# Mutations in an antibody Fv against a bacterial thioesterase domain

The target was a thioesterase domain-containing protein from Alphaproteobacteria, possibly one domain of a longer chain. The site spanned strands and loops, with hydrophobic side chains among many charged ones.

Target sequence: MPSAQPDPAGPRVRASGCQQMVGFRIDLSHADGHARCHLDIGAQHLNSQDVLHGGIIAMVMDVACGNAASAYFDRQEHPPVVTVSLNTNYLAAVDRGRVTGIGRVTGGGRKLAYVNGELLHEDGTLIATATGVFKRHRLVR

Starting Fv: VH: EVQLQESGPSLVKPSQTLSLTCSVTGDSVSRGLWSWIRKFPGNKLEYMGYIDLSGYTDYHPSLKSRISITRDTSKNQYYLQLNSVTTEDTATYYCARGGAFYWGQGTSVTVSS VL: DIVLTQSPATLSVTPGDSVSLSCRASQSVGIFLHWYQQKSHESPRLLIKYASVLQSGIPSRFSGSGSGTDFTLSINSVETEDFGMYFCQQLDSYPRTFGGGTKLEIK

Backbone model:
């Protein structure tokens, strides 16, 4: 079920091309302050062996970790960030259902944030883990 | 391969705290998603809440003020605490992995004076 | 909260009959609907996940269909071991909710 739709009510509110193409949803509503990225697996996310593609796994975790870093730098403004590094370990294969990337900041300063990521299937399977470094931009998003 | 076993008291008095333990084998409670579900007399099921690998918890809105789910990774266990119970909390309590993909055997709890 | 309505509440059948159990959601849940069986004195077990995917170890006489709001669990040629309660559950939206169940009993 695709979750992303352009919002014609405002010129600044629109889903990115990547988000429209892949169909993930960013979720910052949790009280723990960790960032989440949800994806409902469809056929377009599978590799040639019909399991969730490693690149999609990495992207979902990158989105979750980057949003965690953005919130870390400024909870209200959520400044833009860029990925400096993301190291992933793939632990299990899945082929359907809802997955959630969870990003949490483990350390940082004014310009860099160190983030851990996990990708969790709704059946309880841990699909992948990540560690990453994200850099704050000074530009207004 | 994953096995879940509930334990705790079968009788609790009103206004007290119900405390249950789920013992897990075949998987680690430090990973994944671990739930509590209860079945009332009359076959009504309620998803009570979960704890995820990051330690985040989320609870059914009607229980939010009195429920706590915690874990002890060294014992490979996770716990339900339900405060201020009434007779309407009488149910069979199940632990589960994921959203309910694998269920424990269940433990019957009666709340009465 | 998404309400799941199961019908009928009770279904009385003879072994060998083929049956269908209905689960209707108050709003679309896509394919995020599971079916569980609970026999007397046992815990629930997952039969069908994601509306139509048979869980490993479940006999092929069980099948599921539907998407959105209307879902069906089918049992082809009911066996004596199939009598018990059947529940649907949606996992699309929080709080996750269950249907009220259908009791499958011997006629």

No experiments were involved, so all structures and binding effects are computed predictions. H: and L: mark the antibody's heavy and light chains, each numbered sequentially, and unprefixed residues belong to the target. Each round began from the best design so far, and mutations were carried forward only where stated.

## Round 1: H:F101R

H:Phe101, in CDR-H3, lay against Glu122 and Asp123. Arginine there gave a large predicted loss, and the complex could not be modelled reliably. Although its charge complements those acids, it apparently could not replace the ring's packing.

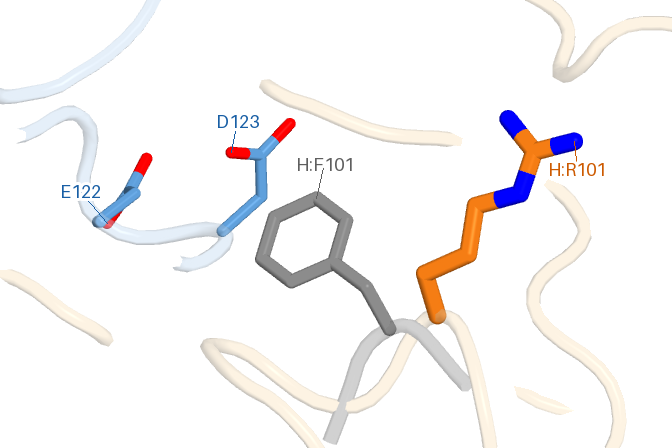
H:F101R beside Glu122 and Asp123, with the old side chain gray, the new one orange and target residues blue. Each close-up shows one of several predicted models, with close polar atoms joined by dashes; a bond that most other predictions lack is treated as absent in the text.

## Round 2: H:Y56I/L:D92F

H:Tyr56 (CDR-H2) hydrogen-bonded to His30 and rested on His30, Asp32 and Arg36. L:Asp92 (CDR-L3) held Arg98 through a salt bridge and a backbone hydrogen bond. The variant was a far poorer predicted binder, with no dependable placement. Hydrophobic replacements probably sacrificed polar interactions, though their separate effects were unresolved.

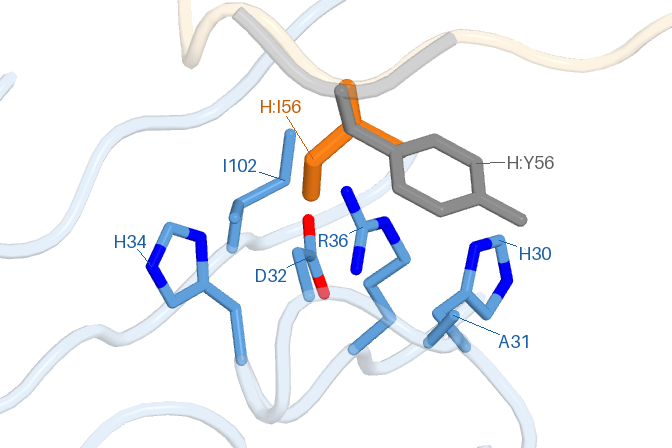
H:Y56I overlaid on the earlier pose, near His30, Asp32 and Arg36.

## Round 3: L:F32N

The CDR-L1 ring of L:Phe32 touched Asp40, Gly97, Arg98 and Glu122. Asparagine was far inferior by the score, and its contacts were uncertain. A small amide probably could not cover this broad patch.

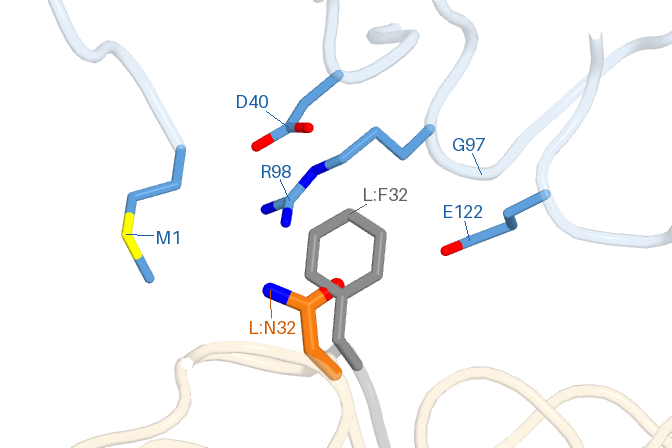
L:F32N overlaid on the earlier pose, with Asp40, Gly97, Arg98 and Glu122.

## Round 4: H:R97P/H:G99H

In CDR-H3, H:Arg97 hydrogen-bonded to the Gly124 backbone, while H:Gly99 bonded backbone to backbone with Glu122. A large predicted loss followed, leaving no trustworthy pose. Proline cannot donate arginine's hydrogen bond, and histidine may have crowded the close backbone approach.

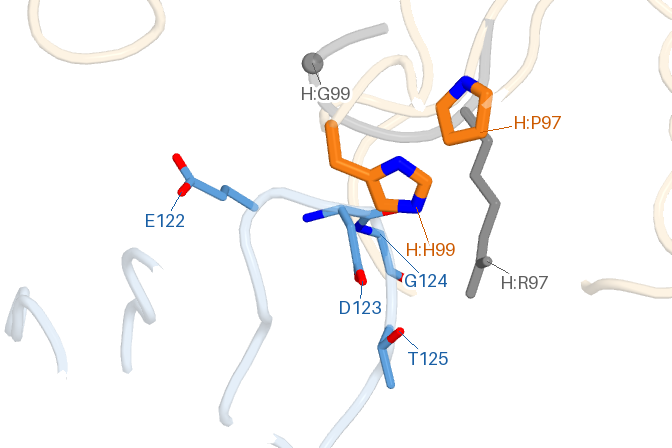
H:R97P/H:G99H superimposed on the earlier pose, along Glu122 to Thr125.

## Round 5: H:Y56H

Histidine replaced H:Tyr56, the partner of His30, Asp32 and Arg36. This was a much poorer predicted binder, and its orientation was unclear. The smaller ring may have lacked tyrosine's reach and packing surface.

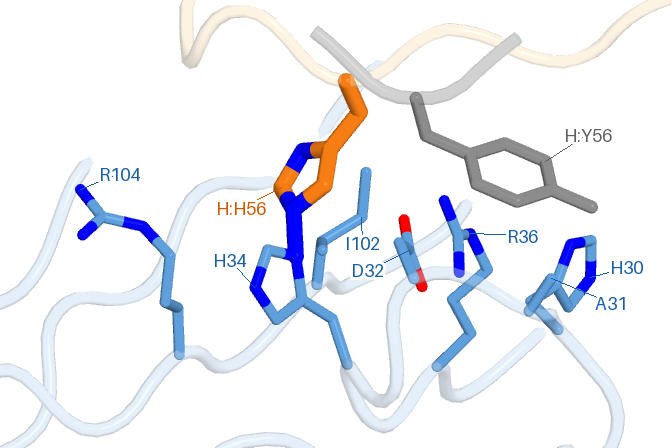
H:Y56H near His30, Asp32 and Arg36.

## Round 6: H:G98K/H:F101N

H:Gly98 only grazed Glu122, Asp123 and Gly124, the loop on which H:Phe101 rested. By the score the pair was far inferior, and no reliable complex emerged. Lysine may have lacked room, or losing the ring may have sufficed.

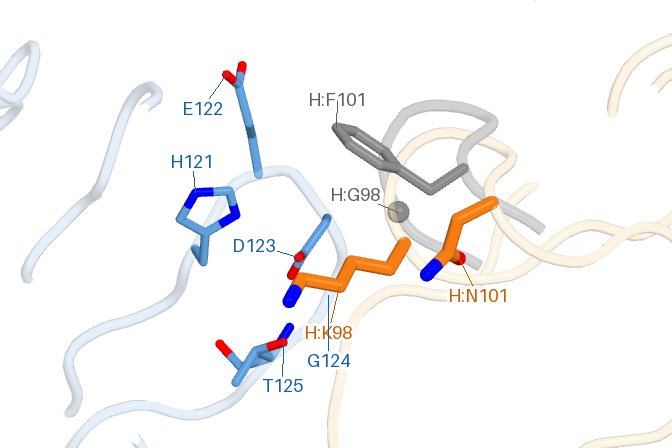
H:G98K/H:F101N overlaid on the earlier pose, along His121 to Thr125.

## Round 7: H:F101Y

This mutation added a hydroxyl to the ring facing Glu122 and Asp123. The predicted loss was large, and the new contacts could not be established. The position may have no room for an extra polar group.

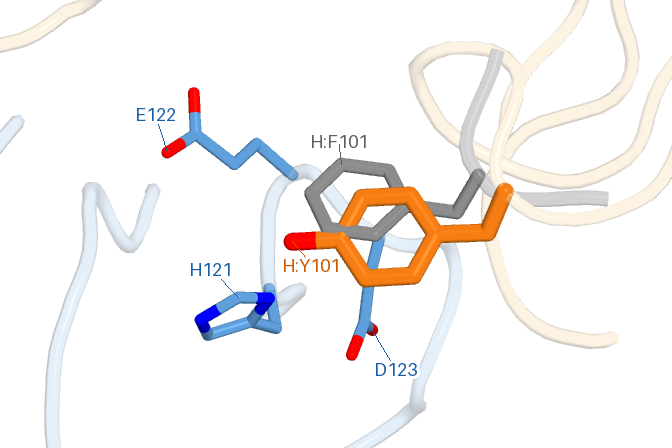
H:F101Y superimposed on the earlier pose, beside His121, Glu122 and Asp123.

## Round 8: H:L33Y/L:Y50W

H:Leu33 (CDR-H1) met Leu120. L:Tyr50 (CDR-L2) lay across Arg96, Gly97 and Glu122, hydrogen-bonding to the glutamate. The result was a far poorer predicted binder without a settled pose. Added bulk at either position, or the missing L:Tyr50 hydroxyl, could have been responsible.

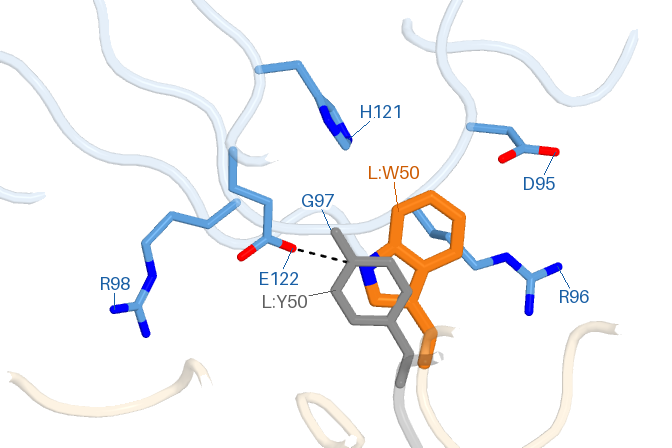
L:Y50W near Arg96, Gly97 and Glu122.

## Round 9: H:R97M/H:F101I

H:Arg97 bonded to the Gly124 backbone, and H:Phe101 covered Glu122 and Asp123. Their joint replacement proved far inferior by the score and could not be placed confidently. Methionine lacks a side-chain hydrogen-bond donor and isoleucine a flat face, and either could have mattered.

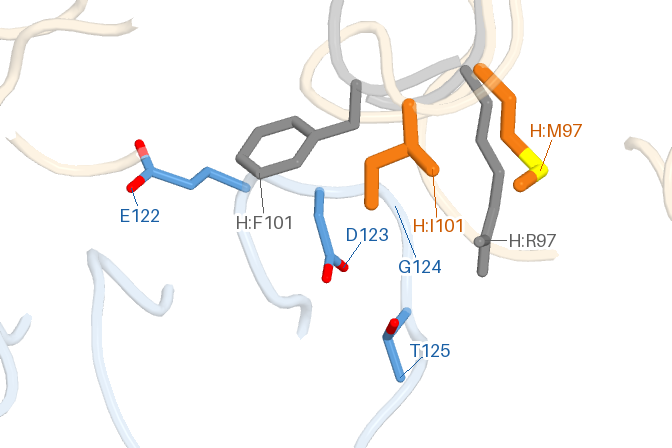
H:R97M/H:F101I overlaid on the earlier pose, beside Glu122 to Thr125.

## Round 10: H:G99D/L:F32V

H:Gly99 and L:Phe32 both engaged Glu122, the ring also reaching Asp40, Gly97 and Arg98. The mutations brought a large predicted loss and uncertain geometry. Aspartate may have been repelled by the acidic loop, while valine offered less packing surface.

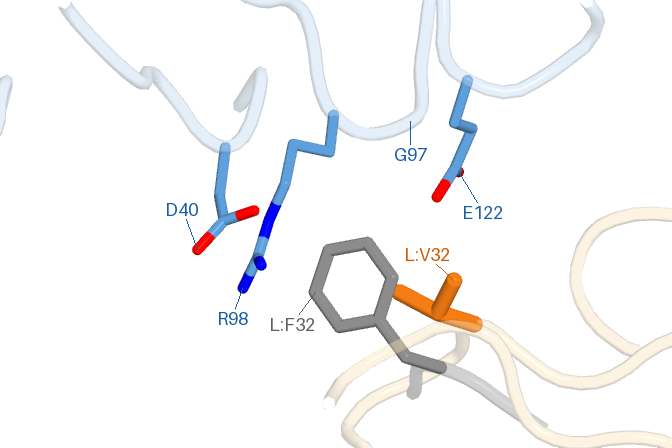
L:F32V with Asp40, Gly97, Arg98 and Glu122.

## Round 11: H:S54T

H:Ser54, in CDR-H2, only brushed Asp32, His34, Arg36 and Ile102. Threonine gave a predicted gain and was carried forward. It packed against Ile102, plausibly through its extra methyl group, although neighbouring H:Leu53 lost contact with Leu120.

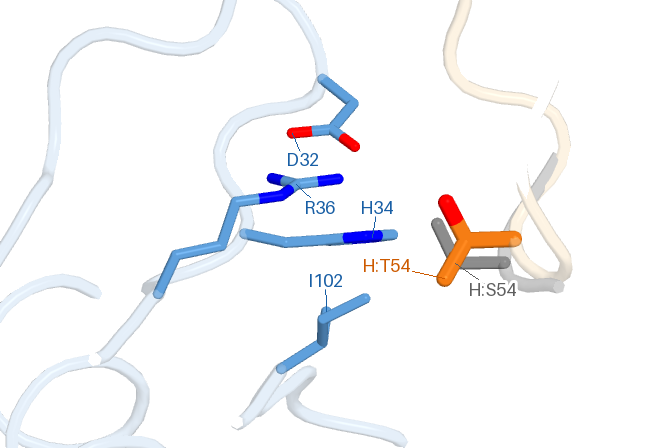
H:S54T among Asp32, His34, Arg36 and Ile102.

## Round 12: H:Y56T

In the best design so far, H:Tyr56 leaned on His30 and Asp32. Threonine was far inferior by the score, with no reliable pose. Like histidine and isoleucine, it was probably too small to substitute for tyrosine.

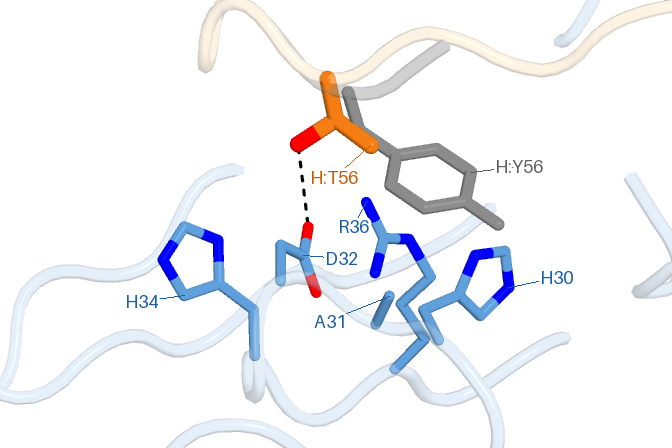
H:Y56T near His30, Ala31 and Asp32.

## Round 13: H:S28L/L:D92N

H:Ser28 (CDR-H1) had no persistent target contact, whereas L:Asp92 was salt-bridged to Arg98. The variant was a better predicted binder, and both mutations were kept. L:Asn92 retained the backbone bond to Arg98 and exchanged the salt bridge for a hydrogen bond, suggesting that a neutral polar partner sufficed. H:Leu28 made no lasting contact, and H:Leu53 regained Leu120. Neither mutation could be credited alone.

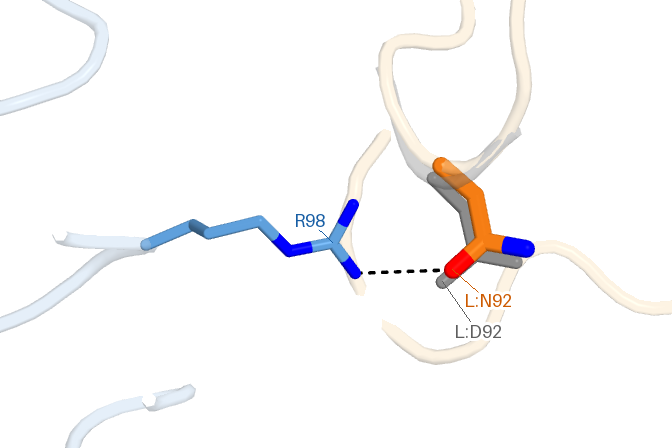
L:D92N beside Arg98.

## Round 14: H:T57A/L:R96P

Neither H:Thr57 (CDR-H2) nor L:Arg96 (CDR-L3) touched the target consistently. The pair was superior by the score and joined the best design so far. L:Pro96 packed against Met1 and L:Leu91 gained contact with Glu122, while H:Ala57 had no steady partner. Proline may have shaped the loop and suited methionine's nonpolar side chain, but its contribution was not isolated.

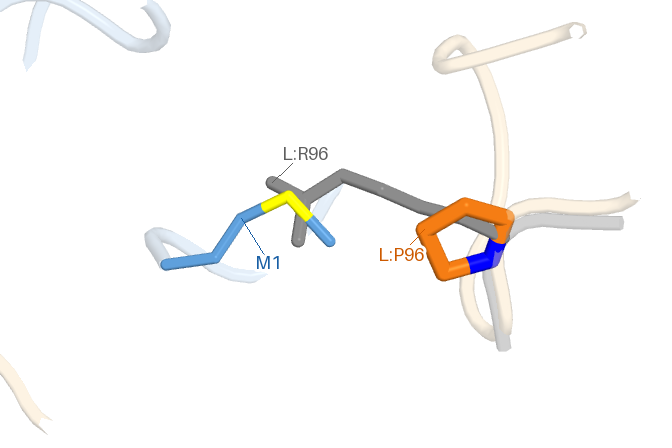
L:R96P beside Met1.

## Round 15: L:Y94R

L:Tyr94, in CDR-L3, also lay against Met1. Arginine caused a large predicted loss and left the pose in doubt. A charged group probably suited methionine less well than an aromatic face.

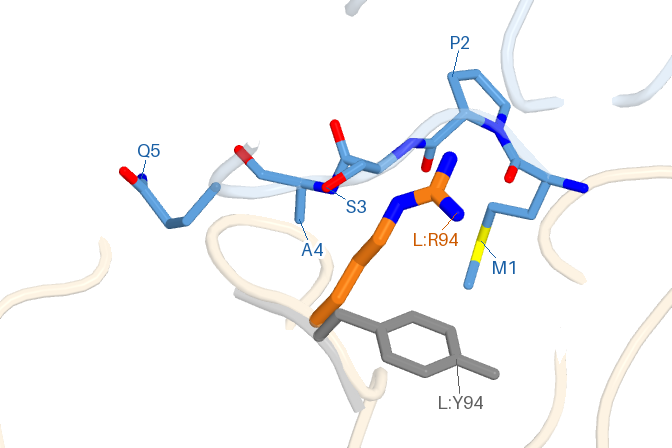
L:Y94R overlaid on the earlier pose, near Met1 to Gln5.

## Round 16: H:Y50D/H:Y56K

Within CDR-H2, H:Tyr50 contacted Met1, and H:Tyr56 covered His30, Ala31 and Asp32. This variant was a much poorer predicted binder, with no dependable contacts to examine. Exchanging rings for charged side chains likely removed packing at one or both patches.

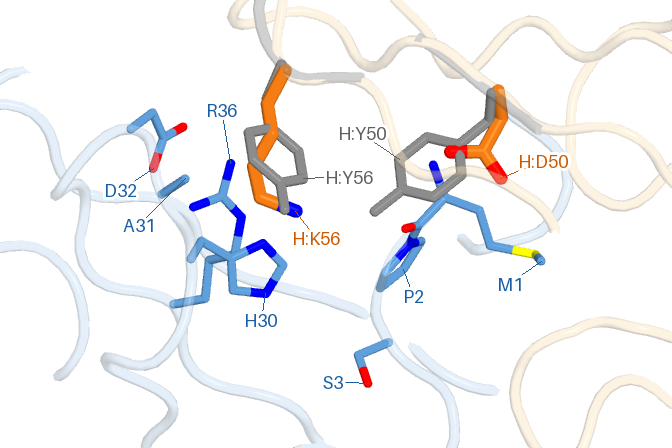
H:Y50D/H:Y56K superimposed on the earlier pose, with Met1, His30, Ala31 and Asp32.

## Round 17: H:R31K/L:L91S

H:Arg31 (CDR-H1) rested on Leu126, and L:Leu91 (CDR-L3) on Glu122. The combination was far inferior by the score. The Fv shifted, neither new residue held a steady contact, and H:Leu33 lost Leu120. One or both original side chains may have helped fix the orientation.

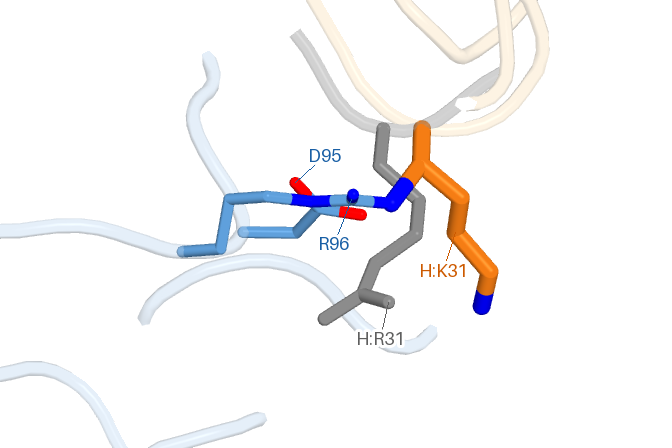
H:R31K near Asp95 and Arg96, with the old binder overlaid on the new pose.

## The design carrying H:S28L/H:S54T/H:T57A/L:D92N/L:R96P

The best design overall came from round 14. It was a far better predicted binder than the starting Fv, with a confidently modelled interface.

Final Fv: VH: EVQLQESGPSLVKPSQTLSLTCSVTGDLVSRGLWSWIRKFPGNKLEYMGYIDLTGYADYHPSLKSRISITRDTSKNQYYLQLNSVTTEDTATYYCARGGAFYWGQGTSVTVSS VL: DIVLTQSPATLSVTPGDSVSLSCRASQSVGIFLHWYQQKSHESPRLLIKYASVLQSGIPSRFSGSGSGTDFTLSINSVETEDFGMYFCQQLNSYPPTFGGGTKLEIK

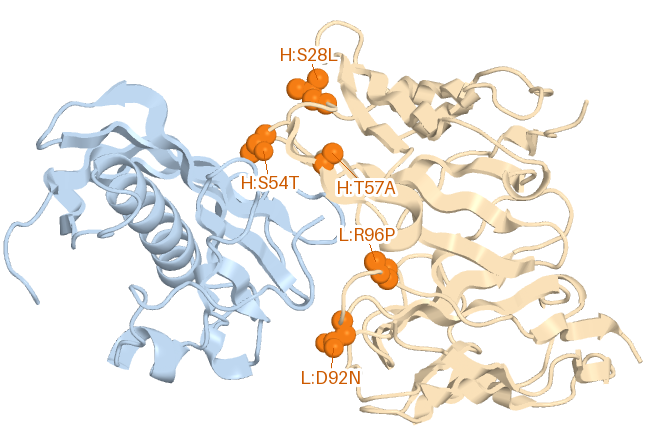
The whole final complex, with the target pale blue, the binder pale orange and side chains that differ from the start as orange spheres.

## What the predictions favored

The predictions favored a close fit around the Glu122 to Thr125 loop, with packing from H:Phe101, L:Phe32, L:Tyr50 and L:Leu91 and hydrogen bonds from H:Arg97, L:Tyr50 and the H:Gly99 backbone. Single mutations gave the clearest support for phenylalanine at H:101 and L:32, tyrosine at H:56 and L:94, and threonine at H:54 against Ile102.

Elsewhere, the preferred design surrounded Met1 with aromatic and nonpolar groups: H:Leu33, H:Tyr47, H:Tyr50, L:Tyr94 and L:Pro96. It kept leucines against Leu120, H:Arg31 on Leu126 and the untested salt bridge from H:Asp52 to Arg36, while a neutral amide at L:92 served beside Arg98.

The predictions argued against replacing the contacting aromatic rings with smaller or charged groups, even opposite a complementary charge, and against adding a hydroxyl to H:Phe101. Larger residues at the CDR-H3 glycines, H:33 or L:50 also accompanied predicted losses, although only paired mutations tested them.